An arginine projected from a helix at one edge of the binding site, where both a helix and a loop of the binder reached it. It belonged to the target, an archaeal protein containing a polymerase beta nucleotidyltransferase domain, and the binder was a 78-residue miniprotein. All structures and outcomes described here were predicted by computation, and none was measured.

Target sequence: MLSDEQIKTIRTKLKEYEEIKAVYLYGSFAKDREDEISDIDLGLLLGKEDDLGLRDLAKIALDLEQELDREVDLRRLNNNDIRFVNNVLNNSKLLFSRDEGFRKDFEAKTLIKYLDMKPMIEKFDERNRREIKNE

Starting binder sequence: MELSKVEKKDIRALILRIEELGLDDGLYFDAEGNKVLFKDESDEDLVAFVQRNPDIVKAAVEDDPEAFKRFIEEYANR

Predicted complex (target, then binder):
């Protein structure tokens, strides 16, 4: 479990970046299953996917690791694997949100995209059943 | 581009060591036949560099400045 001071450190650092609209703590720390070597896993919702590049994220992670004395993994949620994003949104703690309308819209669109994936095999199977039946 | 946790850590170590040595403005990497300053490399070219140069990356990760300087010099002389 992260301490209040650790959470304050994360919020303070990440709020410096206007590009970051919301931050989610996920993984073992979100489930209170962390051990001594667990990474701090942070999902970042950006305004646009390329607002922060690999070098930006690397420098932020290095700063946080130094202040927190623990490995930190930063991962963009924008245009990421929909199964991963859906899992984060359902198994995370929201650390802060800069724009609640933007965040809620992103979450709704994620759920819609996720649900659209599940029935694809069923639609194909239903069409095949009809063709066999009409033989 | 999707990166593993290991790849992210490798990139972080590389960036840290180059900055500690003050090489950002003086080190050129090959990007598809063009020399590009390390600070100006695209994300895609940076990932490719890490994947193609495991000895440099290992030296960066292990924080071995003598080995890192040696491998970077050898790379720069290609």

That arginine, Arg55, shared its helix with Leu54, Ala58, Lys59, Ala61, Leu62 and Glu65. Alongside ran a target strand carrying Val72 through Arg76, with the acidic Asp39, Asp41 and Glu71 nearby. The binder's first helix lay across this surface, while a loop and the second helix met the region around Leu54 and Arg55. Each variant was built on the running best and compared with it.

## Variant 1: Lys8→Arg

Lys8, in the binder's first helix, formed a salt bridge with target Asp73 and a hydrogen bond to the backbone of Leu74, close to the like charge of Arg75. The calculation favored arginine, and this variant became the running best. Arg8 kept the salt bridge and lost the hydrogen bond, but now packed against Arg75. Flat guanidinium groups can stack despite their shared charge, which may explain the gain, although packing also shifted elsewhere.

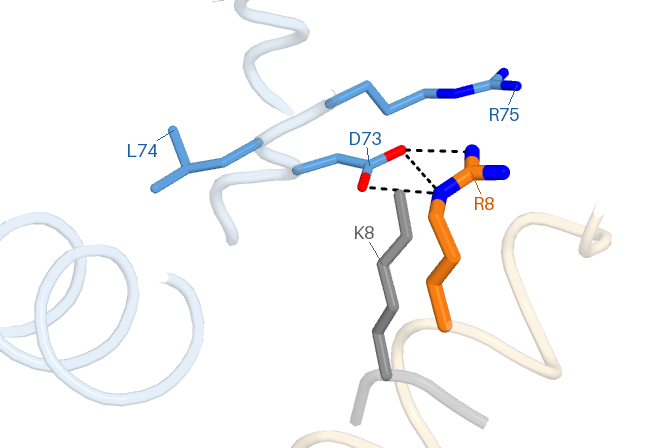
Lys8→Arg beside target Asp73, Leu74 and Arg75, with the old side chain in gray, the new one in orange and target residues in blue. Only one of the repeated predictions is pictured each time, with dashes for its possible hydrogen bonds; a bond that most other predictions lack is treated as absent in the text.

## Variant 2: Arg12→Lys

One helical turn along, binder Arg12 rested on target Ala58 and Ala61, paired with Glu65 and donated a hydrogen bond to the backbone of Val72. Lysine was favored and carried forward. It preserved both polar interactions while packing on Ala58 and Leu62. Its slimmer tip may have fitted more easily between the target's helix and strand.

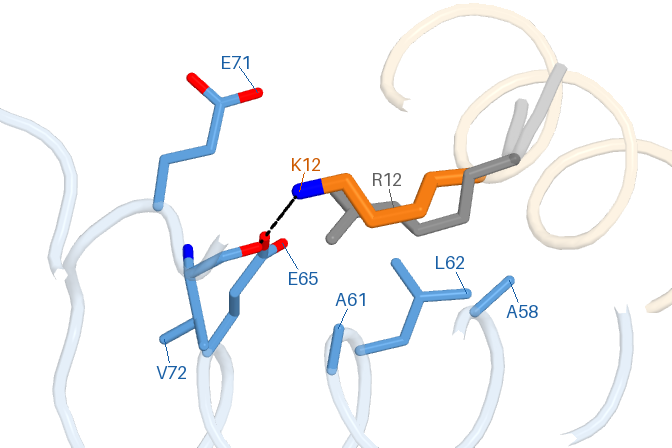
Arg12→Lys among target Ala58, Ala61, Leu62, Glu65, Glu71 and Val72.

## Variant 3: Phe38→Tyr

Phe38, in a binder loop, lay against target Arg55. The calculation was indifferent to the substitution, so phenylalanine stayed. Tyr38 packed on the same arginine and hydrogen-bonded to it through the main chain, as Phe38 had in the starting design. The added hydroxyl apparently contributed little.

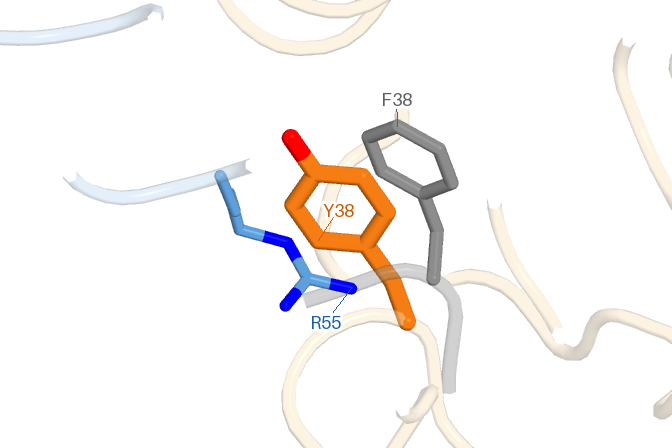
Phe38→Tyr next to target Arg55.

## Variant 4: Leu46→Thr

Leu46, in the binder's second helix, only grazed target Arg55. Threonine was disfavored and was not kept. It made similarly faint contact, while the salt bridge between binder Glu19 and target Lys59 disappeared. The local contacts did not explain the result, though a small, β-branched residue may have supported the helix less well.

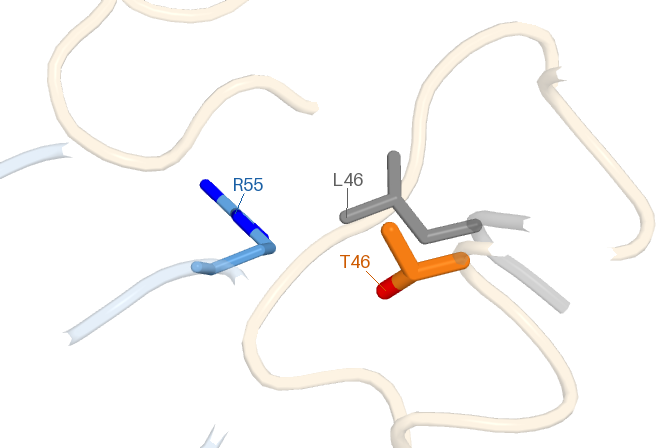
Leu46→Thr near target Arg55.

## Variant 5: Lys12→Leu

Binder Lys12 packed on target Ala58 and Leu62, with its amino group engaging Glu65 and the Val72 backbone. This mutation was strongly disfavored, and lysine remained. The variant could not be placed on the target with confidence, so no new contacts could be assigned. Leucine offers neither a charge nor a side-chain hydrogen bond donor, suggesting that hydrocarbon alone could not anchor this position.

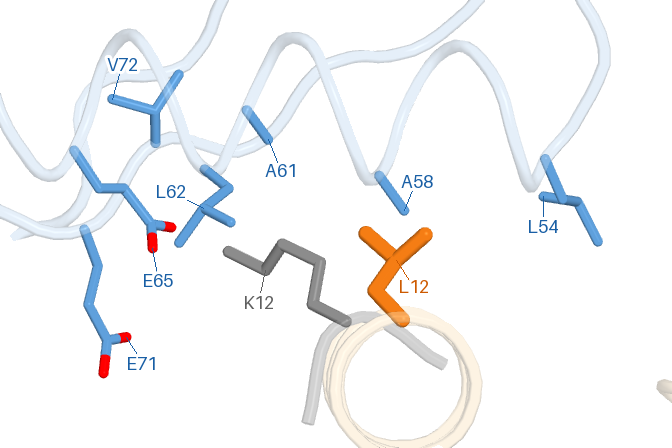
Lys12→Leu with target Leu54, Ala58, Ala61, Leu62, Glu65, Glu71 and Val72.

## Variant 6: Lys9→Ile

From the first helix, binder Lys9 formed salt bridges with target Asp39 and Glu71. Isoleucine was neither favored nor disfavored, and the running best stood. Ile9 found no consistent partner, and binder Lys5 also lost contact with target Asp41 and Asp73. These ion pairs were probably exposed enough that water could compensate for their loss.

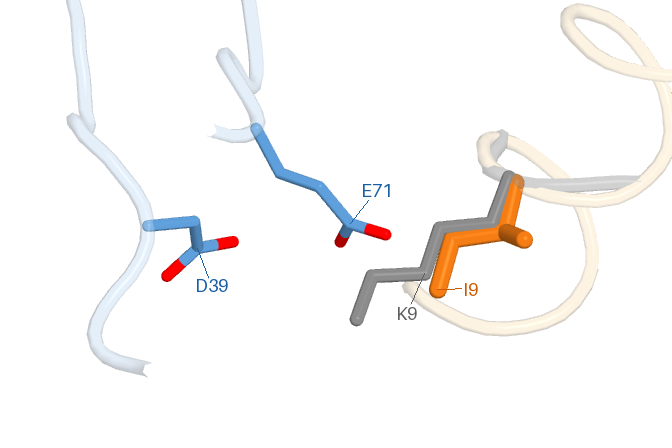
Lys9→Ile facing target Asp39 and Glu71.

## Variant 7: Lys12→Leu + Leu46→Met

Here one mutation replaced binder Lys12, the partner of target Glu65 and Val72, and the other replaced Leu46 at the fringe of target Arg55. The calculation strongly disfavored the pair, and neither was retained. Again no reliable binding arrangement emerged. Leu12 had done the same by itself, so methionine evidently offered no rescue, but its own effect could not be judged.

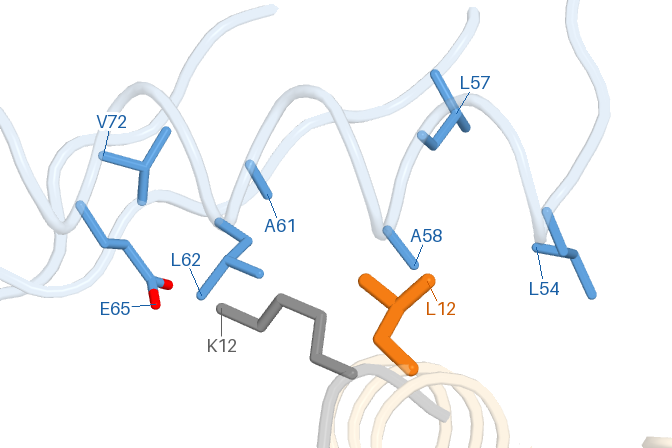
Lys12→Leu in the double variant, with target Leu54, Leu57, Ala58, Ala61, Leu62, Glu65 and Val72.

## Variant 8: Arg8→Lys

Binder Arg8 paired with target Asp73 and lay against Arg75. Returning to lysine, now with Lys12 present, was disfavored, so arginine stayed. Lys8 kept the salt bridge and recovered the hydrogen bond to the Leu74 backbone, but no longer packed on Arg75. Binder Lys9 also lost its pairing with target Asp39. Both comparisons at position 8 thus suggested that packing on Arg75 was worth more than the hydrogen bond.

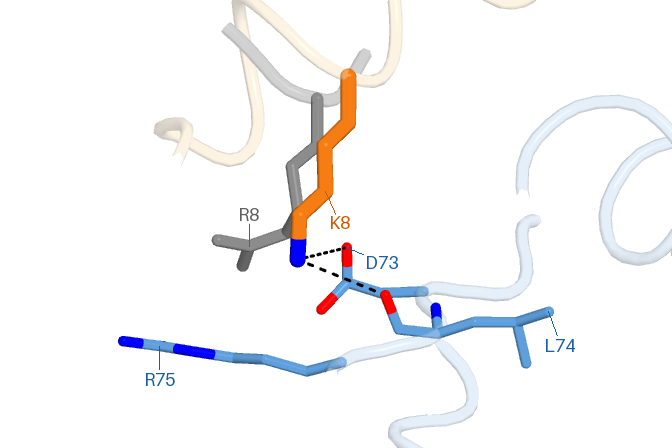
Arg8→Lys beside target Asp73, Leu74 and Arg75.

## Variant 9: Ile15→Asp

Ile15, in the binder's first helix, nestled against target Arg55, Lys59 and Leu62. Aspartate was heavily disfavored and was set aside. Asp15 did form a salt bridge with Arg55, but the packing vanished, as did the contacts of binder Leu16 with target Leu62 and binder Glu19 with target Lys59. The long stems of arginine and lysine can form a nonpolar surface, and covering it probably mattered more than matching their charge.

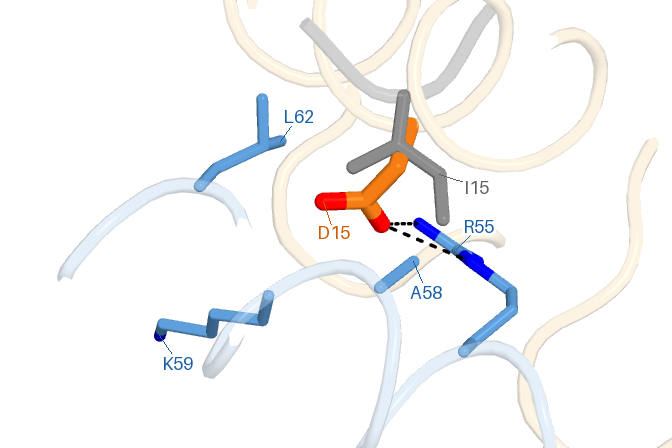
Ile15→Asp against target Arg55, Ala58, Lys59 and Leu62.

## Variant 10: Glu41→Leu

Glu41, in the binder loop leading to the second helix, had no stable contact with the target in the running best. Leucine was favored by the calculation and joined the design. Its main chain hydrogen-bonded to target Arg55, restoring an interaction seen at the start. Because any residue could supply those backbone atoms, leucine may have acted indirectly by settling the loop.

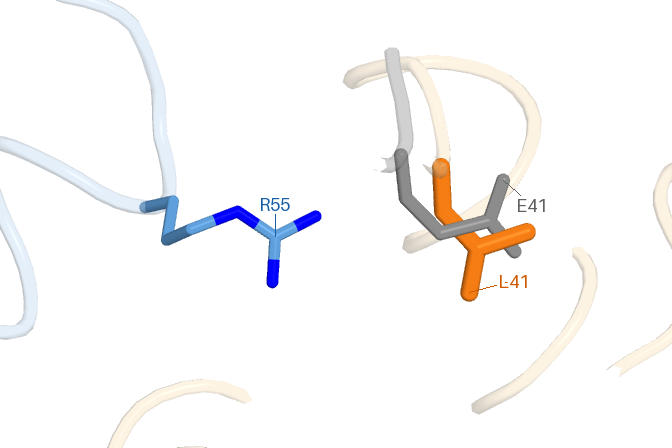
Glu41→Leu near target Arg55.

## Variant 11: Ile15→Val + Phe38→Tyr

Binder Ile15 packed on target Arg55 and Lys59, while Phe38 met Arg55 with both its ring and its backbone. Together the mutations were favored, giving a new running best. Val15 kept the old contacts and added Ala58, and Tyr38 behaved like phenylalanine. Elsewhere, the backbone of binder Lys39 reached target Arg55, binder Asp43 paired with target Arg76, and binder Glu19 packed on target Lys59.

The smaller valine may have let the helices sit closer. Tyrosine alone had been neutral, which pointed toward valine, but that comparison preceded Leu41 and valine was never tested separately.

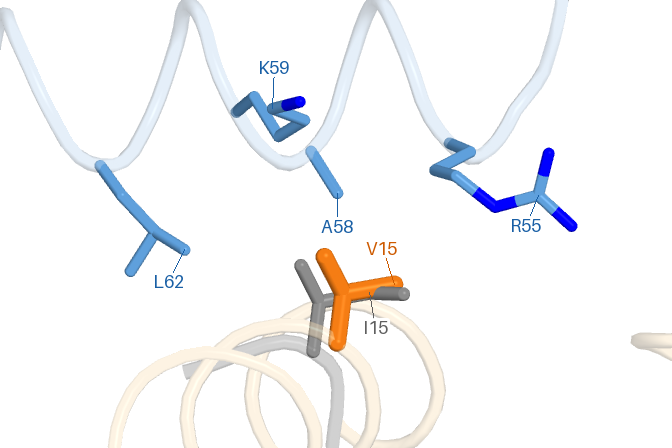
Ile15→Val in the double variant, against target Arg55, Ala58, Lys59 and Leu62.

## Variant 12: Glu2→Phe + Lys5→Ile

Near the binder's amino terminus, Glu2 touched target Asn80 and hydrogen-bonded to the Asp81 backbone, while Lys5 formed salt bridges with target Asp39 and Asp41. The calculation showed no real preference, and the running best was unchanged. Phe2 packed on Asn80 and Asp81, and Ile5 on Asp73. Either the new packing offset the lost polar contacts, or neither mattered much.

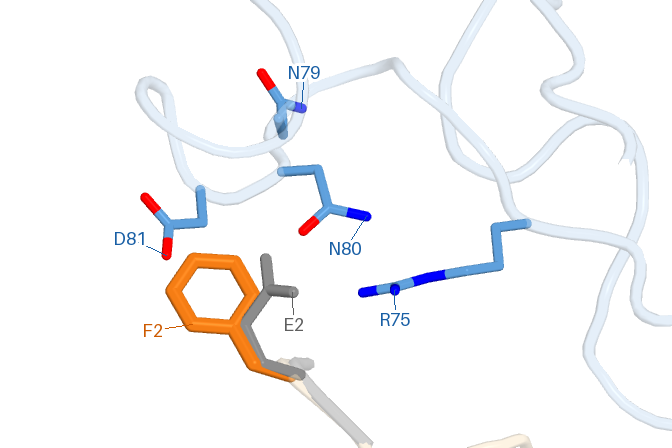
Glu2→Phe in the double variant, beside target Arg75, Asn79, Asn80 and Asp81.

## Variant 13: Arg8→Gln + Lys12→Leu

Binder Arg8 engaged target Asp73 and Arg75, and Lys12 engaged Ala58, Glu65 and the Val72 backbone. Replacing both was strongly disfavored, and both were kept as they were. Gln8 still packed on Arg75 and Leu12 on Ala58, but their salt bridges and the Val72 hydrogen bond were gone. Packing apparently could not substitute for those interactions. Since Leu12 alone had been so costly, glutamine's share remained unknown.

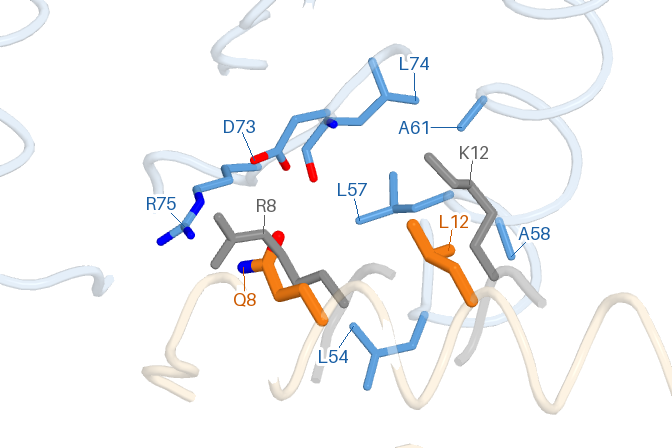
Arg8→Gln + Lys12→Leu with target Leu54, Leu57, Ala58, Ala61, Asp73, Leu74 and Arg75.

## Variant 14: Asn34→Glu

Asn34 sat in a binder strand and made no lasting contact with the target. Glutamate left the prediction essentially unchanged and was not adopted. It also found no partner, so its charge was presumably too remote to matter.

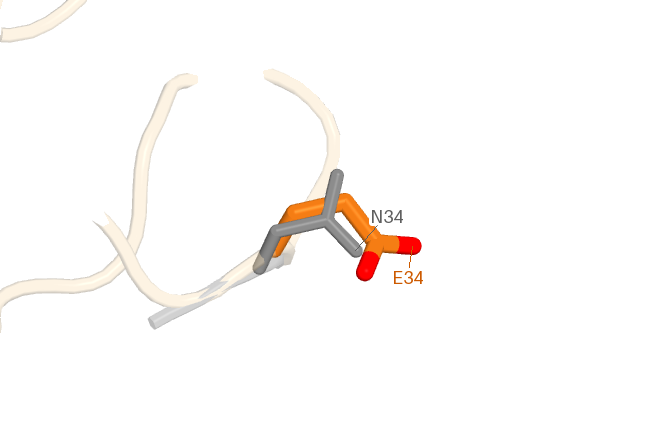
Asn34→Glu, with no target residue close enough to be drawn.

## Variant 15: Glu2→Lys

This mutation reversed the charge of binder Glu2, which contacted target Asn80 and the Asp81 backbone. Neither residue was favored over the other, so glutamate remained. Lys2 gave up both contacts and lay near the like charge of target Arg83. A mobile chain end could probably accommodate this at little cost.

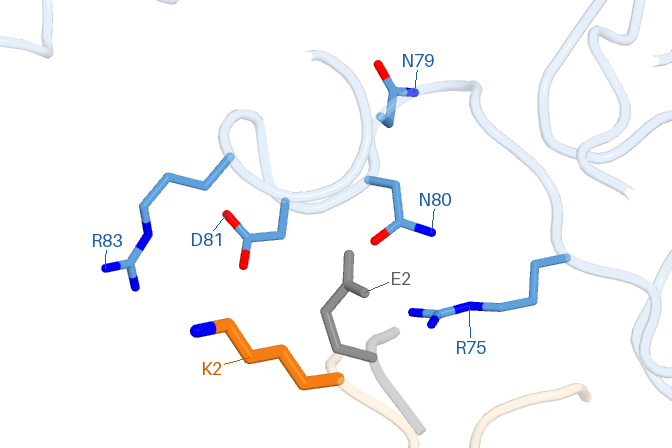
Glu2→Lys near target Arg75, Asn79, Asn80, Asp81 and Arg83.

## Variant 16: Glu2→Gln

Here an amide replaced the carboxylate of binder Glu2, beside target Asn80 and Asp81. The calculation treated the change as neutral, and it was not carried forward. Gln2 rested on Asp81 without the backbone hydrogen bond, further suggesting that this bond contributed little.

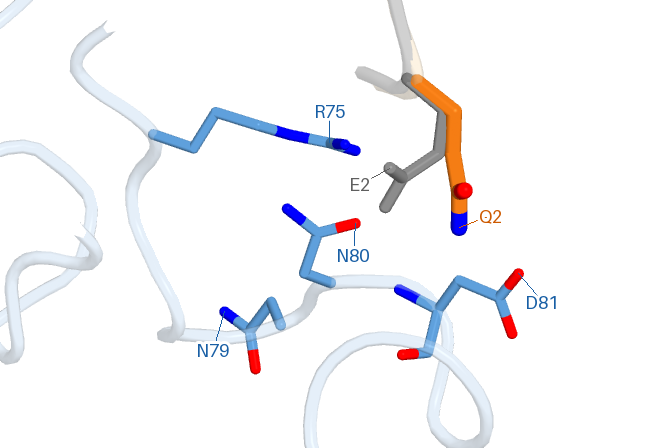
Glu2→Gln near target Arg75, Asn79, Asn80 and Asp81.

## What the predictions favored

The best design was variant 11, carrying Lys8→Arg + Arg12→Lys + Ile15→Val + Phe38→Tyr + Glu41→Leu. The calculation strongly favored it over the starting binder and modelled its interface with confidence.

Final binder sequence: MELSKVERKDIKALVLRIEELGLDDGLYFDAEGNKVLYKDLSDEDLVAFVQRNPDIVKAAVEDDPEAFKRFIEEYANR

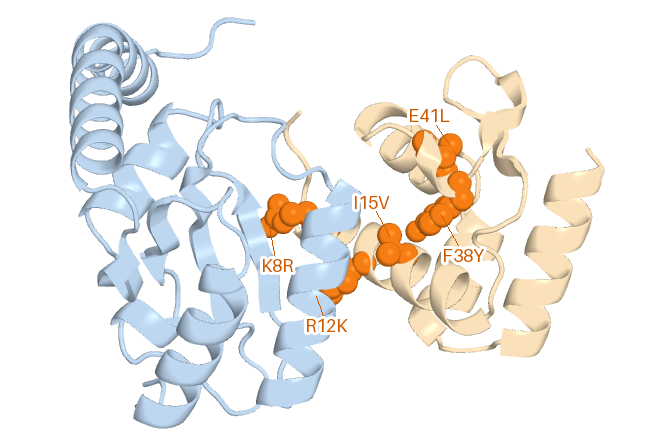
The final complex, with the target in pale blue, the binder in pale orange and the side chains that differ from the start as orange spheres.

Binder positions 8, 12 and 15, on one face of the first helix, appeared to carry the interface. The predictions favored arginine at 8, pairing with target Asp73 while packing on Arg75. At 12 they favored a positive side chain that reached target Glu65 and the Val72 backbone, with lysine ahead of arginine. At 15 they favored a compact nonpolar residue, valine or isoleucine, against the target helix around Arg55 and Lys59.

The binder loop complemented these by presenting its backbone to target Arg55, with either aromatic residue tried at 38 and preferably leucine at 41. Binder Asp43 and Glu19 paired with target Arg76 and Lys59, but neither was varied. Binder positions 2, 5, 9 and 34 tolerated the changes tried.

The predictions argued against threonine at binder position 46, and most strongly against leucine at 12 or aspartate at 15. This target appeared to need a charge where the binder reached Glu65, and nonpolar packing along the stems of Arg55 and Lys59, even where a salt bridge was on offer.